# Editing a minibinder against ElaA

The target is the ElaA protein from Halolactibacillus.

Target sequence: MSWHVKTFQDLSPHKWYEIAKLRSDVFIVEQTSAYHEFDDLDQQSLHLYYEDEGKVVSYCRIIPEGYVYSEATISRVIVKKSHRKTGLGKQLLKRAVEVASEADTKSIQIQAEQYLTEFYQGFGFEVISEPYLDCDIYHVDMIRRRKDVSSQTI

Starting binder: RVEILEIIEFDDENGLFDYLDAWEEAYRSVRRLRRRYRERGDDDIENIQPSLRRDEGRIILIIERIRRR

Backbone model:
């Protein structure tokens, strides 16, 4: 049982296929939404996942600064149903924030389902937008600000 | 006004439930209810939305509609 962080180039074809299938099962099949799950951002992203007995059971994508927002972002957050109620979602977000923030030197912005704002607030995110509809569920934008900034320098 | 359309409870006696554990049911229930209301000719479906509460040993997913009247 192990956590992995891979660039797109470091994923084997078999691992990428497994991840792509998992994302399709969750976001296309279960959501019954006709949208472009694969948006050409995967090639520029880090892929964070947890393996249990060689299978990916938890996953997210970390997109660097400048592609979607000025800040880094985390998307495609998945915990397999088989690993429900184990705290794995909290562990996934903790690791994703550690990786994306690069020791709190970088801010992170996300699009979050509105009903999950309390969960993300537990990782230091704060709401920065009005609610808006996306995939039939209201979402908000949230930001986790980097630490090192002070207005009283020099 | 808040109109409660459905309540789904999850057991969380061990305290290890996190909010992502309700994700699949939230999307499924919202979409099912929106489809049902649309088929009945009710076009006020955008405000059919999930909310989540923790209540001692339980997680409660509520599908509700906020009507402005």
């Amino acid at each position: 049982m192990s956590w992995h962080v891979k660039t797109f180039q470091d994923l084997s074809p078999h691992k990428w296929y497994e991840i792509a299938k998992l994302r399709s099962d969750v976001f296309i099949v279960e959501q019954t939404s006709a949208y472009h799950e694969f948006d050409d951002l995967d090639q520029q992203s880090l892929h964070l996942y947890y393996e249990d007995e060689g299978k990916v059971v938890s996953y997210c994508r970390i997109i660097p600064e400048g592609y979607v927002y000025s800040e880094a972002t985390i998307s495609r957050v998945i915990v397999k149903k088989s690993h429900r109620k184990t705290g794995l979602g909290k562990q996934l977000l903790k690791r994703a924030v550690e990786v994306a923030s690069e020791a709190d030197t970088k801010s992170i912005q996300i699009q979050a389902e509105q009903y999950l704002t309390e969960f993300y607030q537990g990782f230091g995110f704060e709401v920065i937008s009005e609610p808006y509809l996306d995939c039939d569920i209201y979402h908000v934008d949230m930001i986790r600000r980097r630490k090192d900034v002070s207005s009283q320098t020099i | 006004r808040v109109e409660i359309l459905e309540i789904i409870e999850f057991d969380d006696e061990n305290g290890l439930f996190d909010y992502l554990d309700a994700w699949e049911e939230a999307y499924r229930s919202v979409r099912r209810l929106r489809r049902r209301y649309r088929e009945r000719g009710d076009d006020d479906i955008e405000n059919i939305q999930p909310s989540l509460r923790r209540d001692e040993g339980r997680i409660i997913l509520i599908i509700e509609r906020i009507r402005r009247r």

All structures and binding effects here are model predictions, and experiments might show otherwise.

## Round 1: glycine in place of Ala22, glutamine in place of Arg34

For this variant, predicted binding is far worse, and the starting design remains the running best. In the binder's first helix, Ala22 only grazes target Tyr115, while Arg34 forms a salt bridge with target Asp136 and a hydrogen bond to its backbone. The variant cannot be placed reliably on the target. Glutamine removes the charge and glycine tends to destabilize helices, so either could contribute.

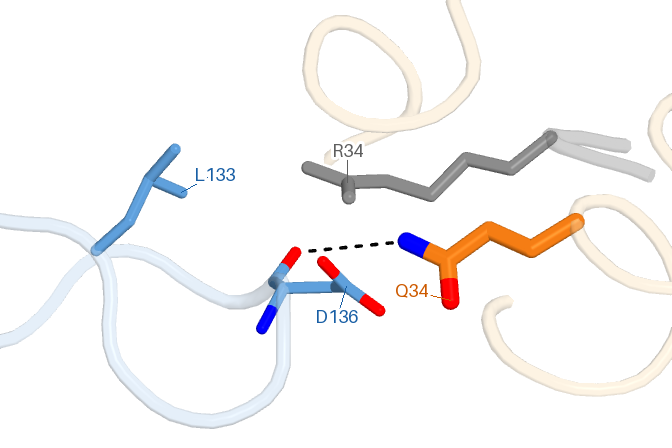
Glutamine in place of Arg34 near target Leu133 and Asp136, with the old side chain gray, the new one orange and target residues blue. Each close-up shows one of several predicted models, with close polar atoms joined by dashes; the text goes by what most predictions agree on, which may be fewer bonds.

## Round 2: leucine in place of Arg34

In silico, this edit should lower affinity sharply, and it is dropped. No dependable bound structure emerges. A leucine side chain can offer target Asp136 neither a salt bridge nor a hydrogen bond, which suggests that hydrophobic bulk cannot replace this polar pairing.

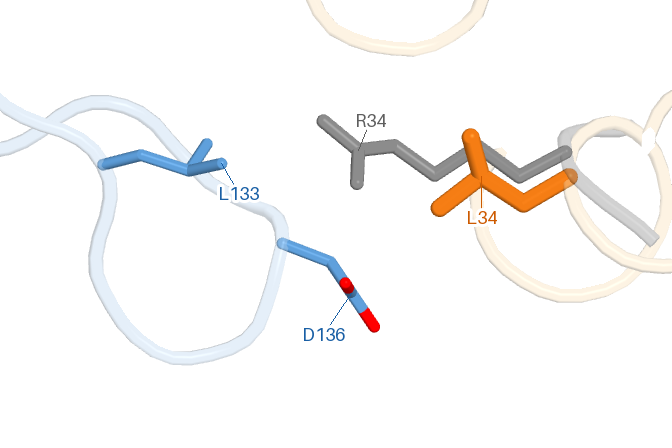
Leucine in place of Arg34, overlaid on the earlier pose near target Leu133 and Asp136.

## Round 3: asparagine in place of Asp11, leucine in place of Glu24

Predicted binding goes down steeply, and neither edit is kept. Binder Asp11, in the first strand, hydrogen-bonds through its backbone to target Lys85, and binder Glu24, in the helix, lies near the like-charged target Glu30. Leucine might be expected to relieve that repulsion, but the variant's placement is uncertain, and the contacts do not explain the loss.

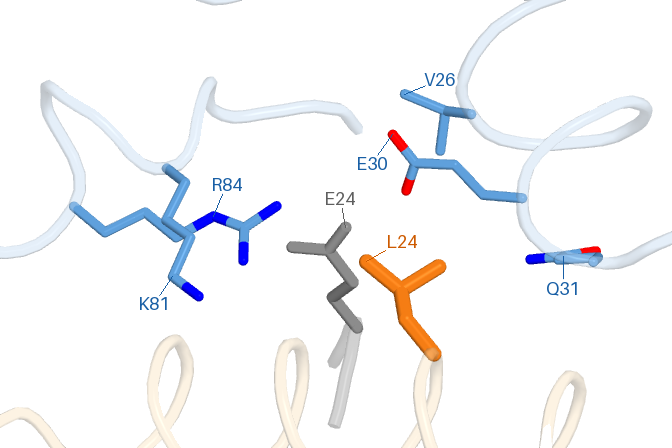
Leucine in place of Glu24, near target Glu30, Lys81 and Arg84.

## Round 4: threonine in place of Glu24, lysine in place of Arg31

With these edits, the modelled complex seems more loosely bound, and both are dropped. Binder Arg31 reaches from the helix to hydrogen-bond with the backbone of target Gln31 and Cys135. Lysine retains its salt bridge to target Asp136 and touches target Ser33, but loses those hydrogen bonds, perhaps because it lacks arginine's broad guanidinium group. Binder Thr24 only brushes target Glu30, Gln31 and Arg84. Contacts also shift elsewhere, and neither edit can be singled out.

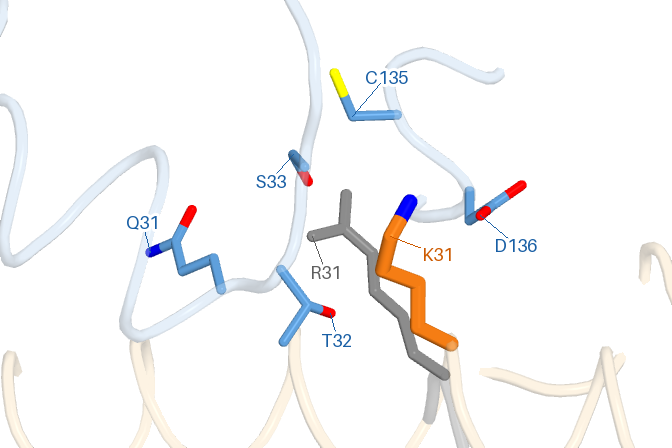
Lysine in place of Arg31, near target Gln31, Ser33, Cys135 and Asp136.

## Round 5: leucine in place of Phe17, tyrosine in place of Gln49

For this variant, the interface is predicted to bind far worse, leaving the running best unchanged. Binder Phe17, in a loop, rests against target Lys85. Binder Gln49, in the second strand, hydrogen-bonds to the backbone of target Asp136 and Tyr138. Tyrosine probably cannot reproduce the amide's bonding geometry, although the new contacts are unresolved and the leucine may also matter.

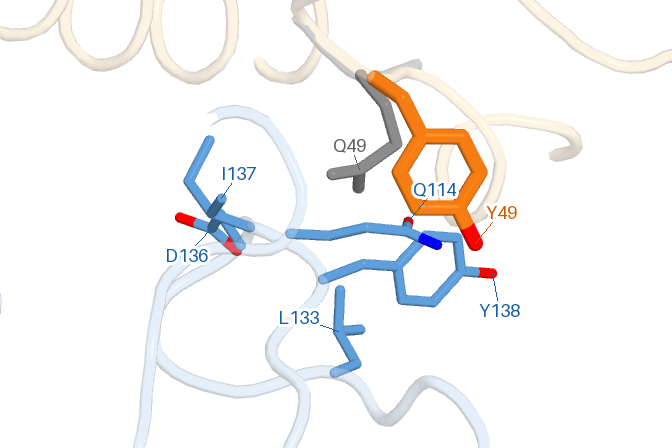
Tyrosine in place of Gln49, overlaid on the earlier pose near target Asp136, Ile137 and Tyr138.

## Round 6: tyrosine in place of both Arg31 and Gln49

In silico, the two tyrosines should greatly lower affinity, and they are discarded. The model finds no convincing arrangement. Both original side chains hydrogen-bond to the target loop around Asp136, so the pair plausibly strips that loop of polar partners, including a complementary charge.

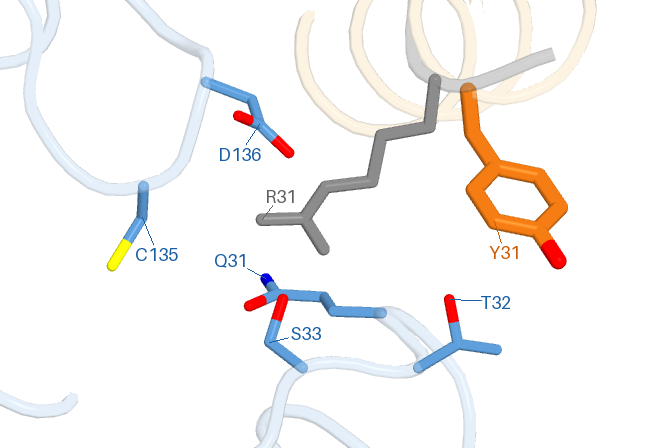
Tyrosine in place of Arg31, near target Gln31, Cys135 and Asp136.

## Round 7: glycine in place of Asp18

Computed binding goes down sharply, and aspartate stays. Binder Asp18, just before the helix, hydrogen-bonds to the backbone of target Gly89 and Lys90 and touches target Phe119. A carboxylate suits the exposed backbone amides at the start of a target helix. The variant has no trustworthy placement, plausibly because glycine removes this anchor.

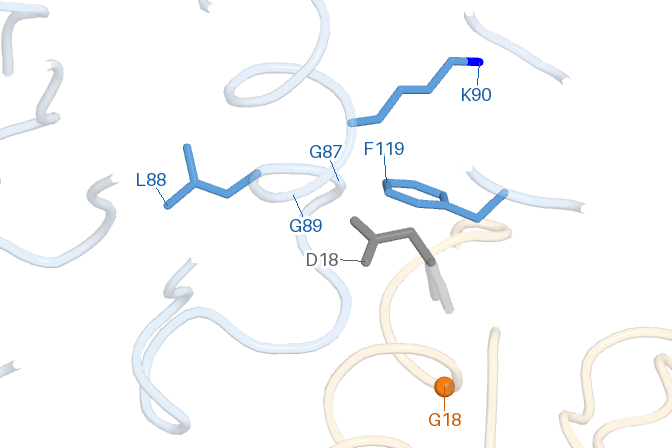
Glycine in place of Asp18, overlaid on the earlier pose near target Gly89, Lys90 and Phe119.

## Round 8: proline in place of Tyr19, lysine in place of Arg34

With these edits, the modelled complex seems more tightly bound, and the variant becomes the running best. Binder Tyr19 lies against target Leu116, Glu118 and Phe119 and hydrogen-bonds to the glutamate, whereas proline touches only Phe119. Proline often suits the start of a helix and may steady the neighbouring binder Asp18, which trades contact with target Phe119 for target Gly87. Binder Lys34 preserves the salt bridge and backbone hydrogen bond with target Asp136. This round alone cannot divide the credit.

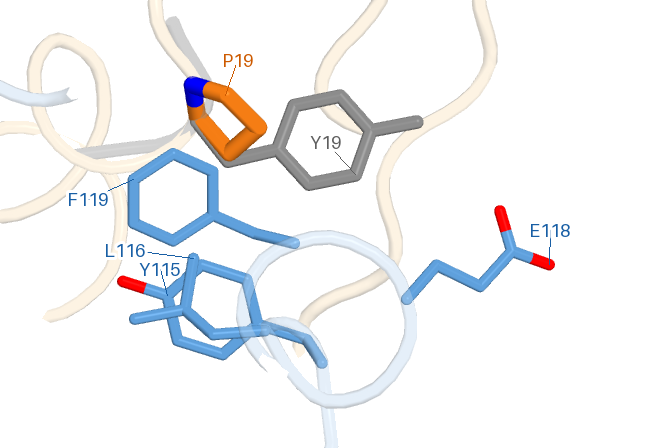
Proline in place of Tyr19, near target Leu116, Glu118 and Phe119.

## Round 9: tyrosine in place of Asp18

For this variant, predicted binding is far worse than for the new running best, and the edit is dropped. Its bound geometry is uncertain. A bulky neutral ring seems unable to replace aspartate's hydrogen bonds to target Gly89 and Lys90, a shortcoming it shares with glycine.

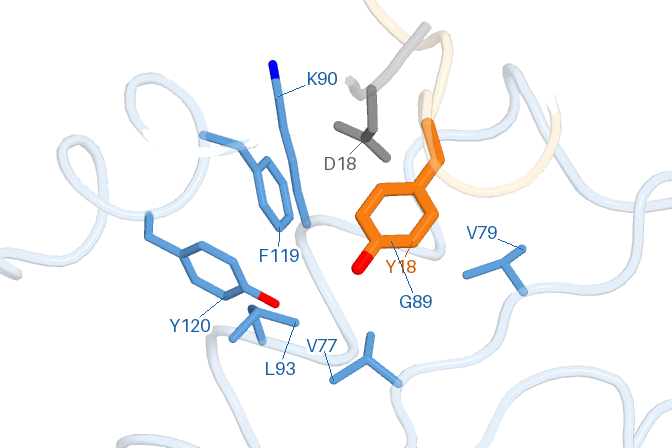
Tyrosine in place of Asp18, near target Gly89, Lys90, Leu93 and Phe119.

## Round 10: tryptophan in place of Pro19, arginine in place of Leu52

In silico, these edits should lower affinity severely, and neither is retained. Binder Pro19 meets target Phe119, and binder Leu52, in the second strand, meets target Tyr115. No reliable complex is obtained. Tryptophan removes proline's backbone constraint and arginine puts charge into a hydrophobic contact, either of which could be costly.

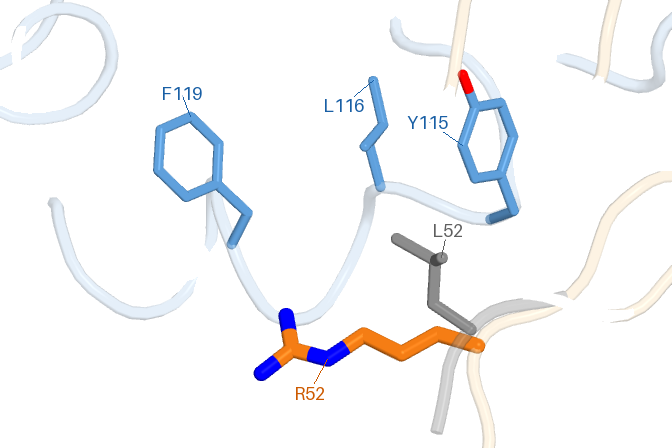
Arginine in place of Leu52, overlaid on the earlier pose near target Tyr115, Leu116 and Phe119.

## Round 11: glutamine in place of Asn47, lysine in place of Leu52

Expected binding falls a long way, so the running best stands. Binder Asn47, in a loop, hydrogen-bonds to target Tyr138, and the longer glutamine may misalign that bond. Lysine again replaces the leucine beside target Tyr115 with a charge. This hints at a nonpolar preference, but the new contacts are unresolved and the edit is not isolated.

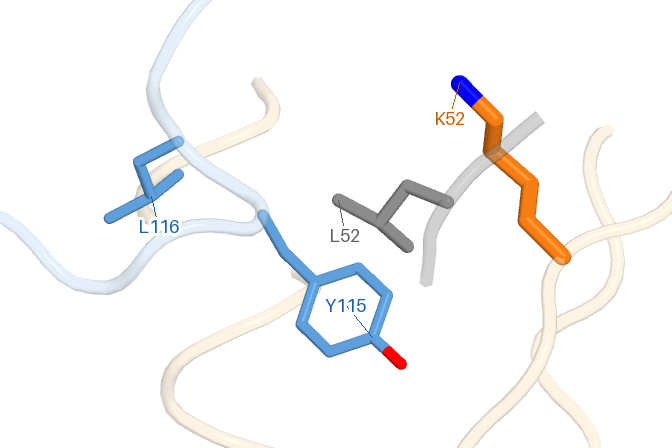
Lysine in place of Leu52, near target Tyr115 and Leu116.

## Round 12: tyrosine in place of Pro19

With this reversion, the modelled complex seems far more loosely bound, and proline stays. Proline's contact with target Phe119 gives way to an uncertain placement. Because binder Lys34 remains, the comparison isolates position 19: proline matters in this background, and lysine alone appears insufficient for the gain in round 8. Compactness or rigidity may count for more here than aromatic surface.

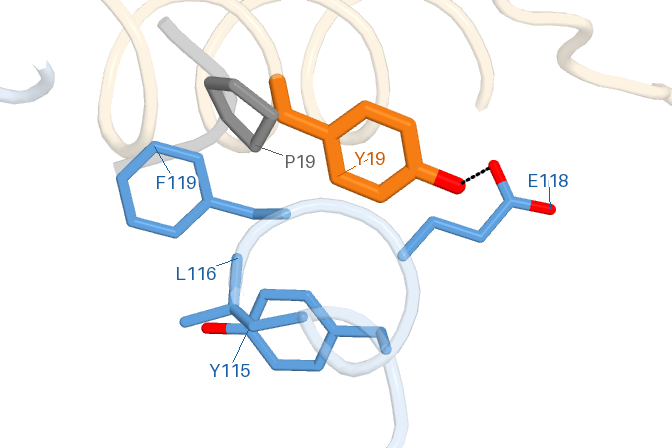
Tyrosine in place of Pro19, near target Leu116, Glu118 and Phe119.

## Round 13: tyrosine in place of Asp18, leucine in place of Arg31

For this variant, the interface is computed to bind far worse, and both edits are dropped. The binder cannot be positioned with confidence. Leucine cannot make arginine's salt bridge to target Asp136 or its hydrogen bonds to target Gln31, Ser33 and Cys135. However, the tyrosine is already very damaging alone, so leucine's share is unknown.

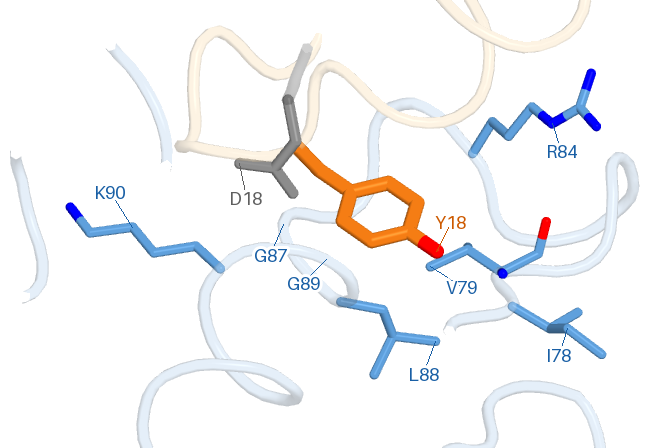
Tyrosine in place of Asp18, overlaid on the earlier pose near target Gly87, Gly89 and Lys90.

## Round 14: glutamate in place of Asp18

In silico, glutamate should lower affinity greatly, and it is not kept. It still touches target Gly87, Gly89 and Lys90, but the hydrogen bonds to their stretch of backbone disappear. Further away, binder Trp23 loses its hydrogen bond to target Glu113, and binder Arg31 its salt bridge to target Asp136. Together with glycine and tyrosine, this suggests that the site needs aspartate's exact reach, and that charge alone is not enough.

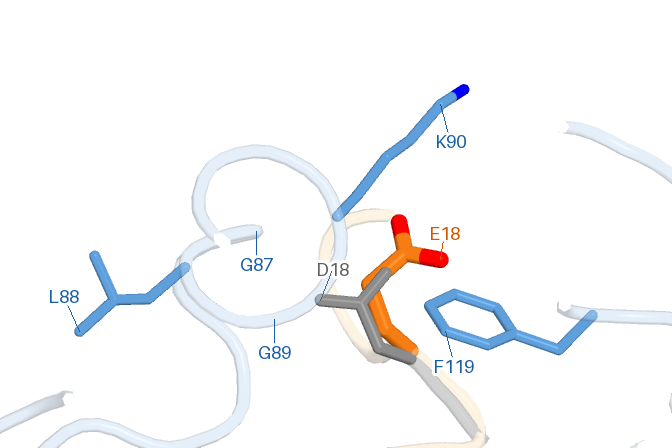
Glutamate in place of Asp18, near target Gly87, Gly89 and Lys90.

## Round 15: tyrosine in place of Ala26, methionine in place of Asn47

Predicted binding goes down heavily, and the pair is discarded. In the helix, binder Ala26 sits against target Tyr115, whereas tyrosine meets target Ile137. Methionine touches target Tyr138 without asparagine's hydrogen bond. Binder Trp23 and Tyr27 also lose interactions with target Glu113, despite some gains elsewhere. The larger ring may displace the helix, but the two effects are not separated.

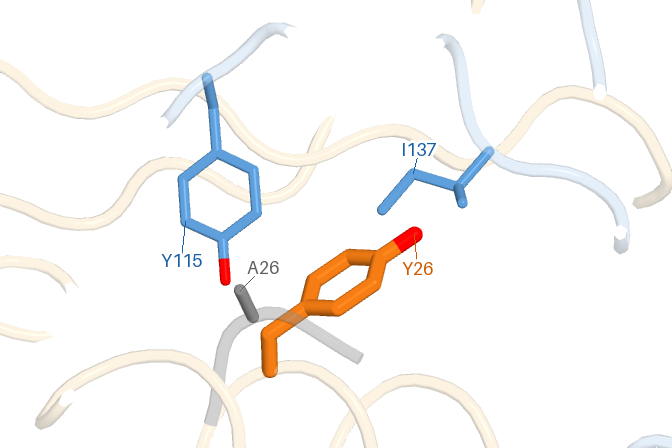
Tyrosine in place of Ala26, near target Tyr115 and Ile137.

## Round 16: isoleucine in place of Val30, leucine in place of Lys34

With these edits, the predicted complex seems much more loosely bound, and neither is adopted. Binder Val30 contacts target Ile137, and binder Lys34 pairs with target Asp136. The new contacts cannot be established. The result echoes round 2, making the lost charge a likely cause and leaving isoleucine's effect open.

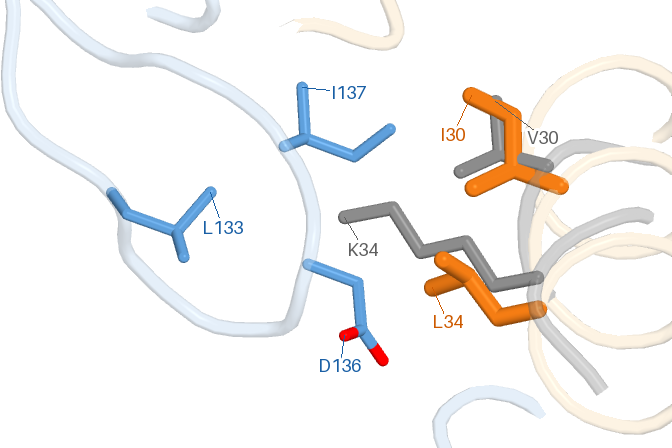
Isoleucine in place of Val30 and leucine in place of Lys34, overlaid on the earlier pose near target Leu133, Asp136 and Ile137.

## Round 17: glutamine in place of Trp23

For this variant, the interface is predicted to bind better, and it becomes the running best. In the helix, tryptophan lies against target Val26, Phe27 and Gln31 and hydrogen-bonds to target Glu113. Glutamine gives these up and touches target Leu116. Elsewhere, binder Glu24 gains a salt bridge to target Lys81, binder Arg31 a hydrogen bond to the backbone of target Thr32, and binder Asp21 packing with target Lys85, while binder Tyr27 loses packing with target Glu113. The smaller side chain may let the helix settle into better polar contacts.

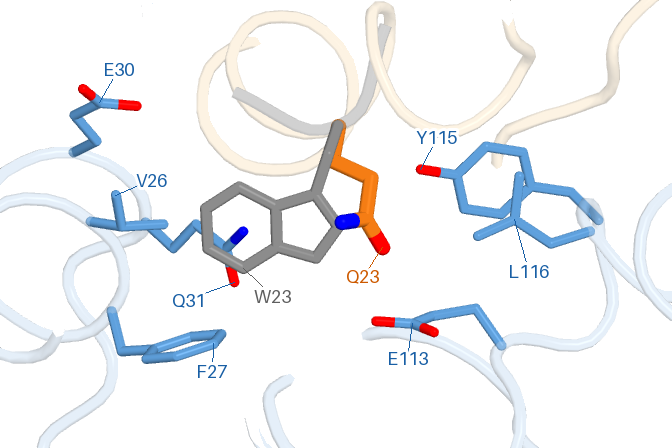
Glutamine in place of Trp23, near target Val26, Phe27, Gln31, Glu113 and Leu116.

## The final design

The overall best carries proline in place of Tyr19, glutamine in place of Trp23 and lysine in place of Arg34. It is predicted to bind far better than the starting design, and its interface is modelled with confidence.

Final binder: RVEILEIIEFDDENGLFDPLDAQEEAYRSVRRLKRRYRERGDDDIENIQPSLRRDEGRIILIIERIRRR

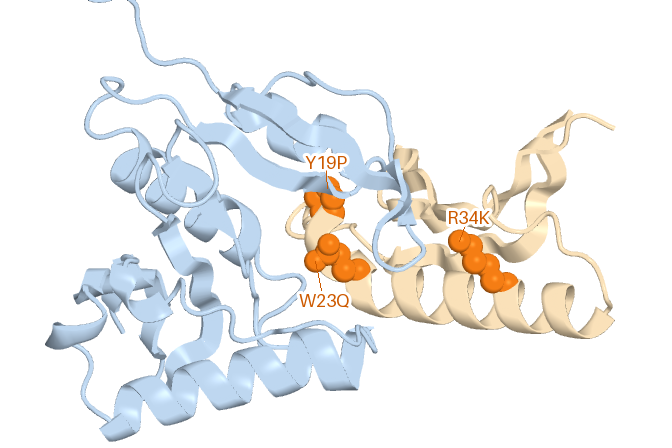
The final complex, with the target pale blue, the binder pale orange and side chains that differ from the start as orange spheres.

## What the predictions favor

The predictions favor polar anchors at both ends of the binder's first helix. Binder Asp18 holds the backbone of target Gly89 and Lys90, and a positive side chain at binder position 34 pairs with target Asp136. Binder Arg31 and Gln49 add hydrogen bonds to the target backbone, although the evidence for keeping them comes from paired edits.

Between the anchors, the predictions prefer proline at binder position 19 and glutamine at 23 to the aromatic residues tried there. The best design also retains nonpolar contacts: binder Leu20 with target Val77 and Phe119, binder Ala26 and Leu52 with target Tyr115, and binder Tyr27, Val30 and Pro50 with target Ile137.

The clearest things to avoid in the binder are replacing Asp18, even with glutamate, putting leucine at 34, and restoring tyrosine at 19. Positive charge at 52 and tyrosine at 26, 31 or 49 also appear unfavorable, with less certainty because none is tested alone.